Engineer: What is the target, and where does the nanobody sit?

Analyst: It is an ABM domain-containing protein from an unclassified Chloroflexota bacterium. The modelled site spans strands, helices and neighbouring loops. All structures and outcomes here are computed, with no experimental check.

Engineer: Both chains are numbered sequentially, without an antibody scheme.

Target: MGENNMVVVQNRITAPASMAERIEHGFGQHSNLNEQPGFVSFKLLKATQAPGVAEDEVLYIASTEWESMEAYEAWRSGDAFARAHSGGQGPMRATLEIFEVKVTR

Starting nanobody: QVQLVESGGGLVQAGGSLRLSCAASGRTLNNYIIGWFRQAPGKEREIVGAITWSSGRTYYADSVRGRVTISRDYAQNTVYLQMNSLKPEDTAVYYCAALNPNLYGFHESPDLYDYWGQGTQVTVSS

Folding the sequences together gives this model.
């Protein structure tokens, strides 16, 4: 572990296939993430091969990269962080996972 | 399931004030971000502001900053939008909506919100 505690935060989103355009449009809208201290990048990923995903569903990963856990926490506020694993009950189900970056090439 | 009902809309003269309410039923709002949106005729739905239920952290769109306040009432499971110094361009249908808190930072995008109220009309006369 280096002094650079970079993290990747991913929302794994499962939804009905009919919502695909709505999800892509929604995440393509303007956001102030680029203005946040310690923000590095955002990508919305759509699974093209994902075992366990139903034929009428889509899987997306909304992935942000941050210079540190502290930067991410400052952006999310404490309440959101404390409840990060409680997905909503709507058709767009989201699970949050946080990763330390261990190797970069 | 969360059901959201807006109320408090109506006709008001320019310079006036109005308070909108968003009452939730079915479930508490404990884990949601509540956004207020508005849509004028022929326009796209746009954010007015949002509040994270658990922390009370608020966001306001630049077009309304300084003129609106969003607050919450835990006992009544209700979010309020207080609007002051109203202008004719504030005329719109106002909606409240609920967003999964894991998607904080994307609260400006209406397409990511799971639950929507029916809307309440606000008309500001000159």
């Amino acid at each position: 572990m280096g002094e650079n505690n970079m993290v990747v935060v991913q929302n794994r989103i499962t939804a009905p296939a009919s919502m695909a355009e709505r999800i892509e449009h929604g995440f393509g809208q303007h956001s102030n993430l680029n203005e946040q201290p310690g923000f590095v990048s955002f990508k919305l990923l759509k699974a093209t091969q994902a075992p366990g995903v139903a034929e009428d569903e889509v899987l997306y990963i909304a992935s942000t990269e941050w210079e540190s856990m502290e930067a991410y926490e400052a952006w999310r506020s404490g309440d959101a962080f404390a409840r990060a694993h409680s997905g909503g009950q709507g058709p767009m189900r989201a699970t949050l996972e946080i990763f330390e970056v261990k190797v970069t090439r | 399931q969360v059901q959201l009902v807006e109320s408090g809309g109506g006709l008001v003269q320019a310079g006036g004030s109005l308070r909108l309410s968003c009452a939730a039923s079915g479930r508490t709002l404990n884990n949601y971000i509540i956004g207020w949106f508005r849509q004028a005729p022929g326009k796209e739905r746009e954010i007015v502001g949002a509040i994270t239920w658990s922390s009370g952290r608020t966001y306001y769109a630049d077009s309304v900053r300084g003129r609106v306040t969003i607050s919450r009432d835990y006992a009544q499971n209700t979010v309020y939008l207080q609007m002051n110094s109203l202008k004719p361009e504030d005329t719109a249908v106002y909606y409240c909506a609920a967003l999964n808190p894991n998607l904080y930072g994307f609260h400006e995008s209406p397409d990511l919100y799971d639950y929507w109220g029916q809307g309440t009309q606000v008309t500001v006369s000159s």

Is P101E, S109Y and Y113F, all in CDR3, a predicted gain, loss or neutral for binding?

Analyst: A predicted loss. E101 trades a backbone hydrogen bond to target R76 for a salt bridge with R83. Y109 leaves target G26 and Q29 for S31, and F113 loses the backbone bond to target R22. The new contacts apparently don't repay the old. The start remains the working design.

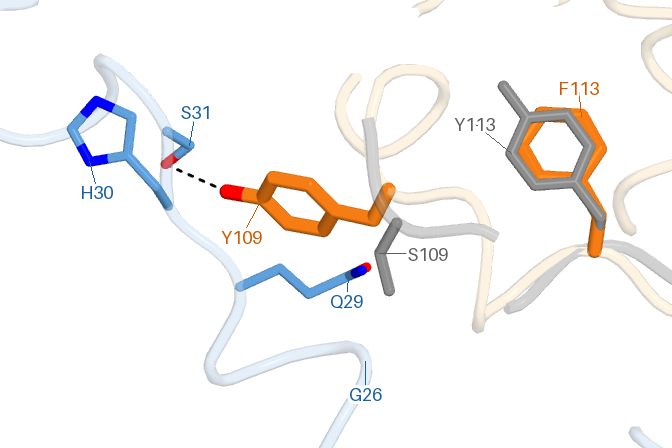
S109Y and Y113F with target G26, Q29 and S31, old side chains in gray, new in orange and target residues in blue. Each close-up shows one of several predicted models, with close polar atoms joined by dashes; the text counts only contacts that most of the models share.

Engineer: Before I order R57K in CDR2 with N102L and L103F, are they expected to hurt binding?

Analyst: Yes, badly, and no reliable placement emerges. R57 lay against target S77, while N102 and L103 both met target N11. Extra bulk may crowd that strand, but no substitution is isolated.

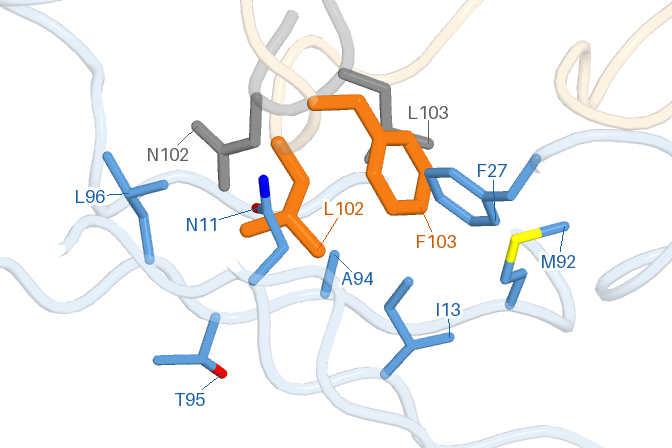
N102L and L103F, overlaid on the earlier pose, near target N11, I13 and A94.

Engineer: Do R57N and F106Y leave the target more firmly bound in the model?

Analyst: Yes, more firmly, so both enter the working design. N57 only grazes target S77, which R57 rested on. Y106 keeps target F27 and F42 and exchanges L33 for W75, so an aromatic ring still seems to suit this pocket. Binder T52 and Y104 also gain hydrogen bonds to target D79 and S77.

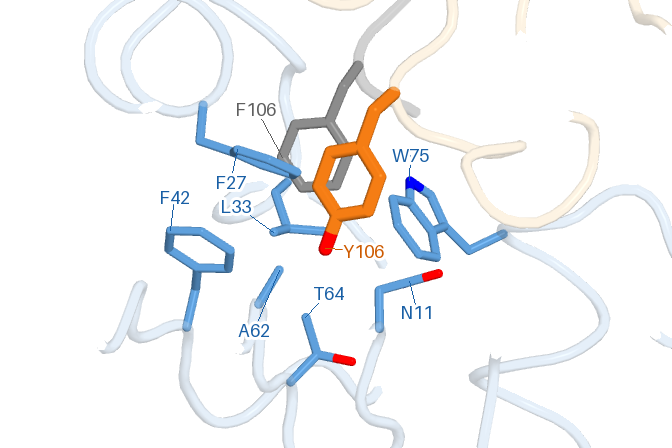
F106Y among target F27, F42 and W75.

Engineer: How would you label Y32W in CDR1 with S109F and D111L: gain, loss or neutral?

Analyst: A large predicted loss, with no trustworthy pose. Y32 hydrogen-bonded to target Q89, S109 to G26, and D111 to R22 and H25. Bulky, greasy replacements plausibly suit these polar contacts poorly.

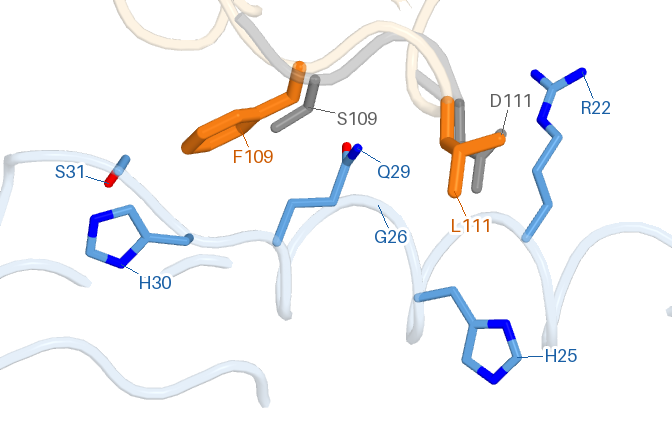
D111L and S109F beside target R22, H25 and G26.

Engineer: Would L103Y, Y104L and D111P be expected to hurt?

Analyst: Yes, predicted binding suffers severely, and the arrangement is uncertain. L103 nestled against target N11, I13 and A94, and Y104 against R76 and S77. Proline has neither the backbone NH nor the carboxylate of D111, which may disrupt its bonds to target R22 and H25.

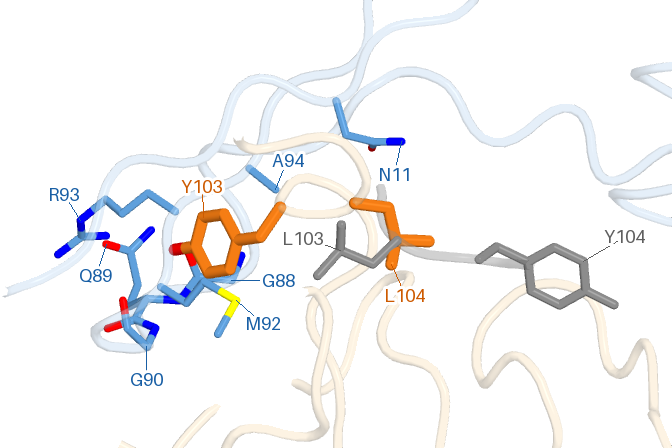
Y104L and L103Y, superimposed on the earlier pose, with target N11, M92 and A94.

Engineer: Is the modelled hold firmer with Y32R and N102D?

Analyst: No, less firm. R32 keeps the bond to target Q89 but stops touching G88. D102 gains a backbone bond to target N11 but loses N102's bond to the A94 backbone and its packing against T95 and L96. Aspartate lacks asparagine's amide donor, which may matter here.

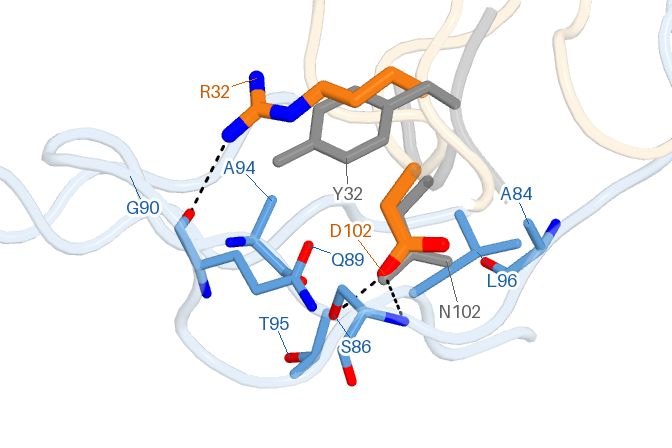
N102D and Y32R near target Q89, A94, T95 and L96.

Engineer: Gain, loss or neutral for Y104L, S109N and D114G?

Analyst: A predicted loss. L104 still meets target R76 but drops tyrosine's hydrogen bond to S77. N109 loses the bond to target G26, and G114 gives up aspartate's packing against G90. The interface seems to thin in several places.

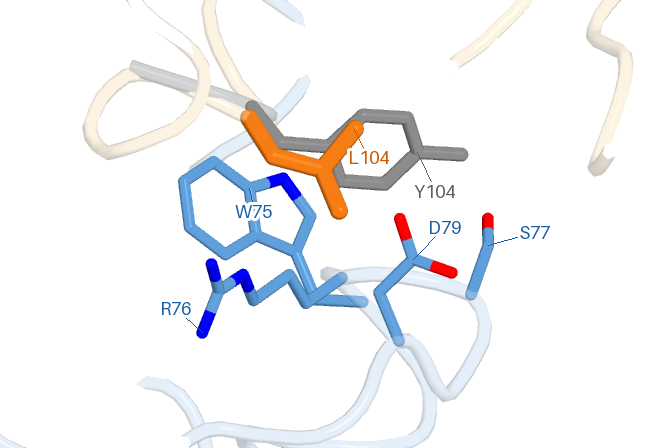
Y104L with target R76, S77 and D79.

Engineer: Before ordering Y32H, Y106R and L112M, should I expect damage?

Analyst: Yes, heavy damage to predicted binding, with no dependable pose. Y32 lay on target G88, Y106 among F27, F42 and W75, and L112 against G26, F27 and M92. Burying a charge among those aromatic rings is a plausible culprit.

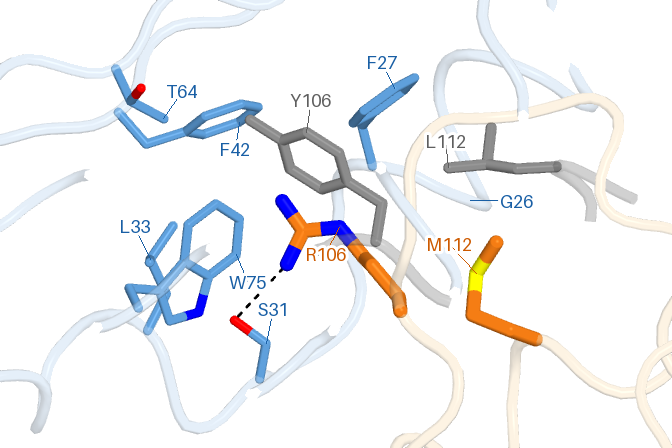
Y106R and L112M near target F27, F42 and W75.

Engineer: Do W53F in CDR2, H107L and D114L tighten predicted binding?

Analyst: Yes, and all three join the working design. Positions 53 and 107 have no persistent target contact before or after. L114 merely brushes the area around target M19 and P91, whereas D114 packed against G90. Binder N102 and D111 gain backbone bonds to target N11 and Q29, but Y104 loses S77 and Y106 loses W75. These contacts don't clearly explain the gain.

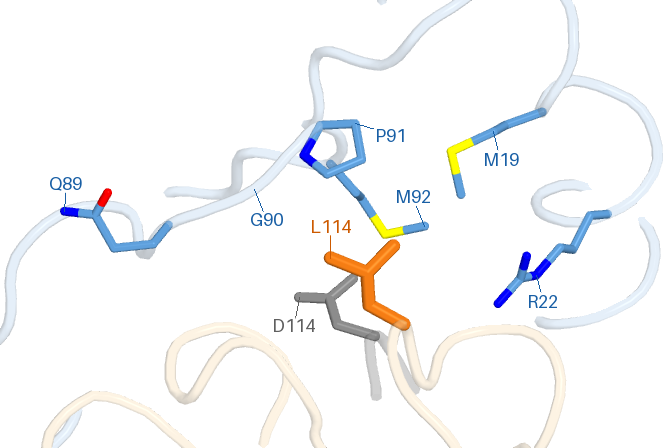
D114L near target M19, G90 and P91.

Engineer: Which label fits S55G, S109R and P110I?

Analyst: A large predicted loss. Position 55 stays off the target. R109 keeps the bond to target G26 and adds bonds to Q29 and S31, but I110 loosens proline's contact with Q29. Binder D111 also loses its grip on target Q29 and its packing against R22. Added hydrogen bonds may not pay for unsettling a neighbour.

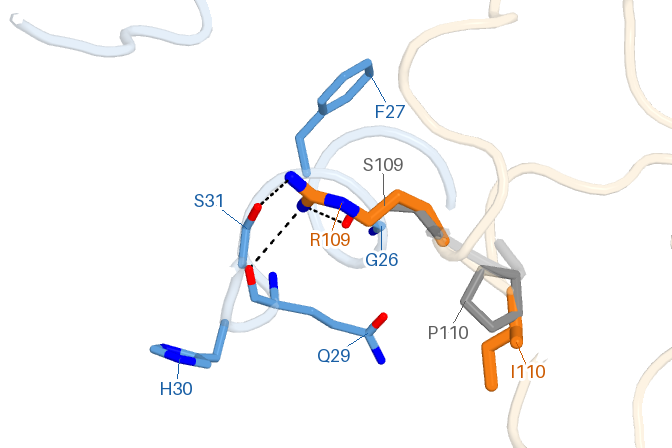
S109R and P110I beside target G26, Q29 and S31.

Engineer: Would L107S, E108N and L112A hurt?

Analyst: Yes, predicted binding falls sharply, and placement is unreliable. L107 had no lasting contact and E108 only skimmed target H30, but L112 covered target G26 and F27. Alanine probably leaves that hydrophobic patch underfilled.

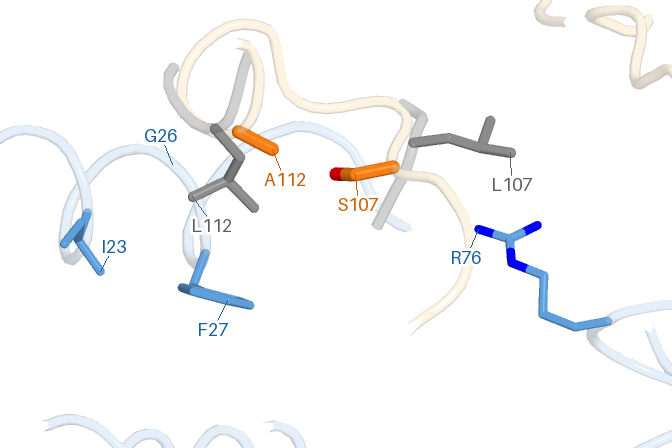
L112A and L107S, placed on the earlier pose, with target I23, G26 and F27.

Engineer: Is the target held more firmly with N57Y, Y104W and Y113M?

Analyst: No, about as firmly in the prediction, so the working design stands. Y57 settles against target G78 and D79, where N57 only grazed F81. W104 keeps target R76 but loses the hydrogen bond to Y72 and other packing, and M113 loses the backbone bond to target R22. Gains and losses may cancel.

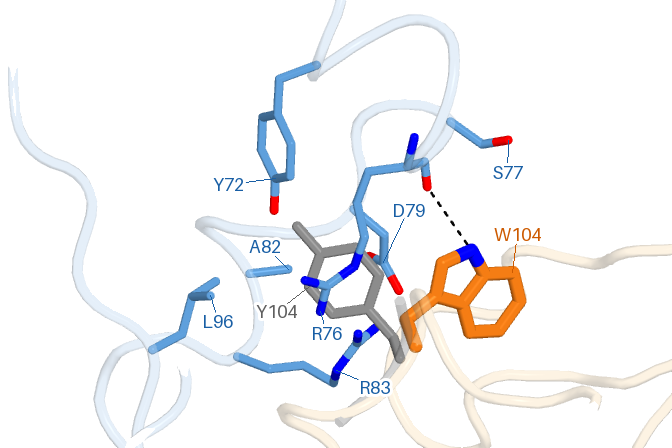
Y104W with target Y72, R76 and L96.

Engineer: How do you label D111M, L112F and L114Y?

Analyst: A large predicted loss. M111 keeps the backbone bond to target R22 but loses the bonds to H25 and Q29. F112 adds target M92, and Y114 gains bonds to the M92 and R93 backbone. However, binder Y106 loses target F42 and S109 its bond to G26, suggesting that the larger residues displace the loop.

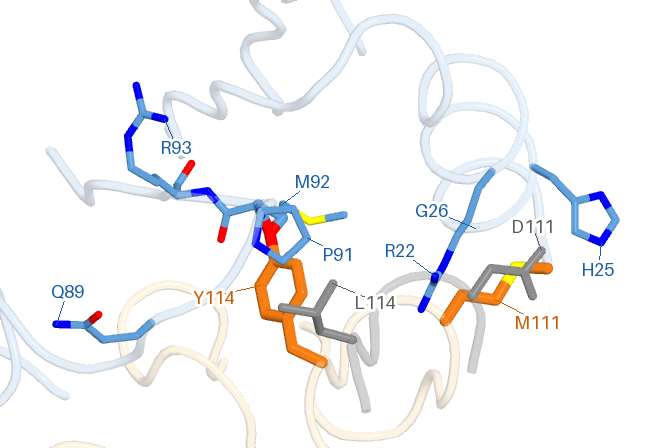
D111M and L114Y near target R22, H25, M92 and R93.

Engineer: Before I order Y106A, L112V and Y113F, do they hurt?

Analyst: Yes, greatly in the prediction, which finds no convincing pose. Y106 packed against target F27, F42 and A62, L112 against G26 and F27, and Y113 bonded to R22. Shrinking both 106 and 112 probably leaves cavities around target F27.

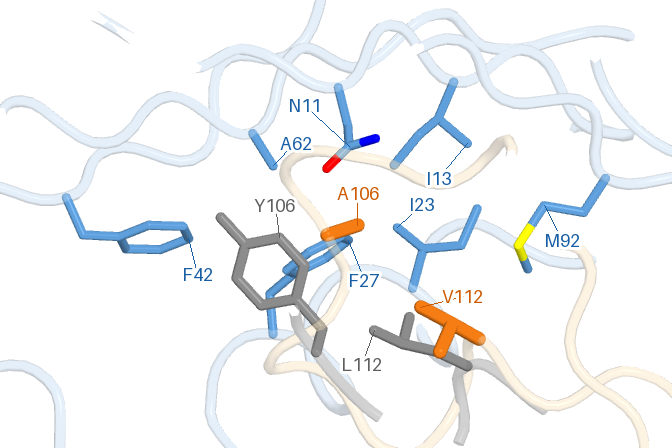
Y106A and L112V, overlaid on the earlier pose, near target F27, F42 and A62.

Engineer: Do S55F, N57K and L112M give a firmer modelled hold?

Analyst: No, a far weaker one, and the pose is in doubt. S55 had no regular contact and N57 hardly reached target F81. That points to L112, whose branched shape may fit target G26 and F27 better than methionine, although lysine at 57 also featured in an earlier large loss.

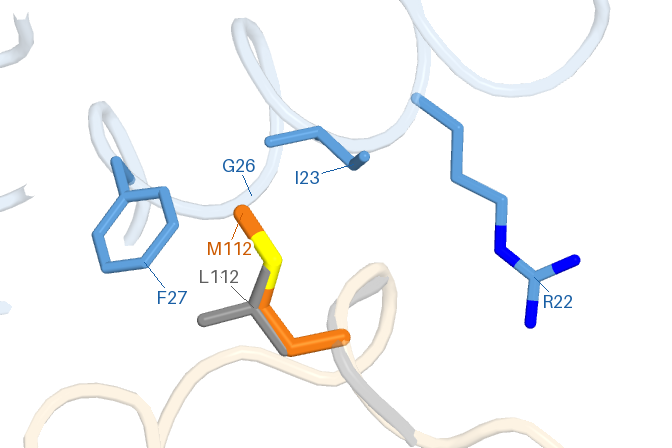
L112M beside target I23, G26 and F27.

Engineer: Gain, loss or neutral for N100D, Y106W and S109A?

Analyst: A predicted gain, and all three are kept. N100 only skirted the target, while D100 hydrogen-bonds to the backbone of target G88 and A94. W106 keeps target F27 and F42, exchanges A62 for H30, L33 and T64, and bonds to N11, plausibly filling the pocket better. A109 gives up the bond to target G26, so that bond appears dispensable here.

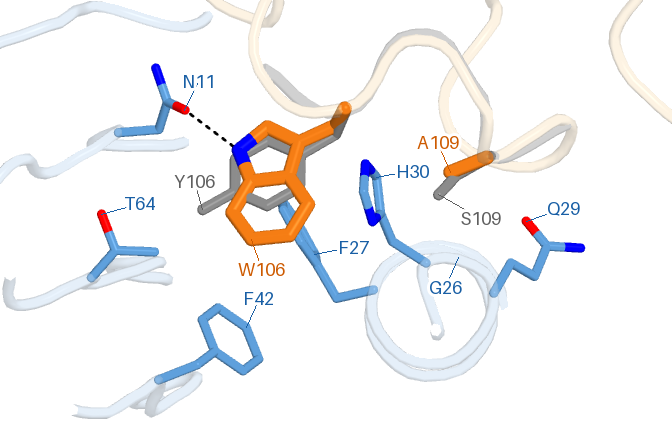
Y106W and S109A with target N11, G26, F27 and F42.

Engineer: Which design is best overall?

Analyst: This one, carrying W53F, R57N, N100D, F106W, H107L, S109A and D114L relative to the start. Its predicted binding is far better, and its modelled interface is confident.

Final nanobody: QVQLVESGGGLVQAGGSLRLSCAASGRTLNNYIIGWFRQAPGKEREIVGAITFSSGNTYYADSVRGRVTISRDYAQNTVYLQMNSLKPEDTAVYYCAALDPNLYGWLEAPDLYLYWGQGTQVTVSS

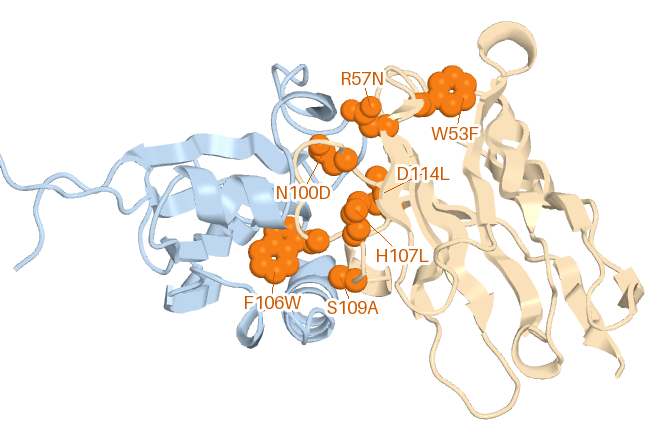
The final complex, with the target pale blue, the binder pale orange and side chains that differ from the start as orange spheres.

Engineer: What does this target want from a binder?

Analyst: The predictions favor an interface carried by CDR3, though every step combines substitutions, so individual preferences are inferred. They favor a large aromatic at binder 106 for the pocket at target F27 and F42, leucine at 112 over target G26 and F27, and aspartate at 111 beside target R22 and H25. Binder D100, N102 and L103 supply hydrogen bonds and compact packing around target G88, A94 and N11. An aromatic suits 104, against target R76, and a small residue suits 109.

They disfavor shrinking or charging 106, replacing L112, losing the carboxylate at 111, enlarging 103 or 109, and lysine at 57. Extra contacts seem to offer little when they come at the cost of the loop's existing fit.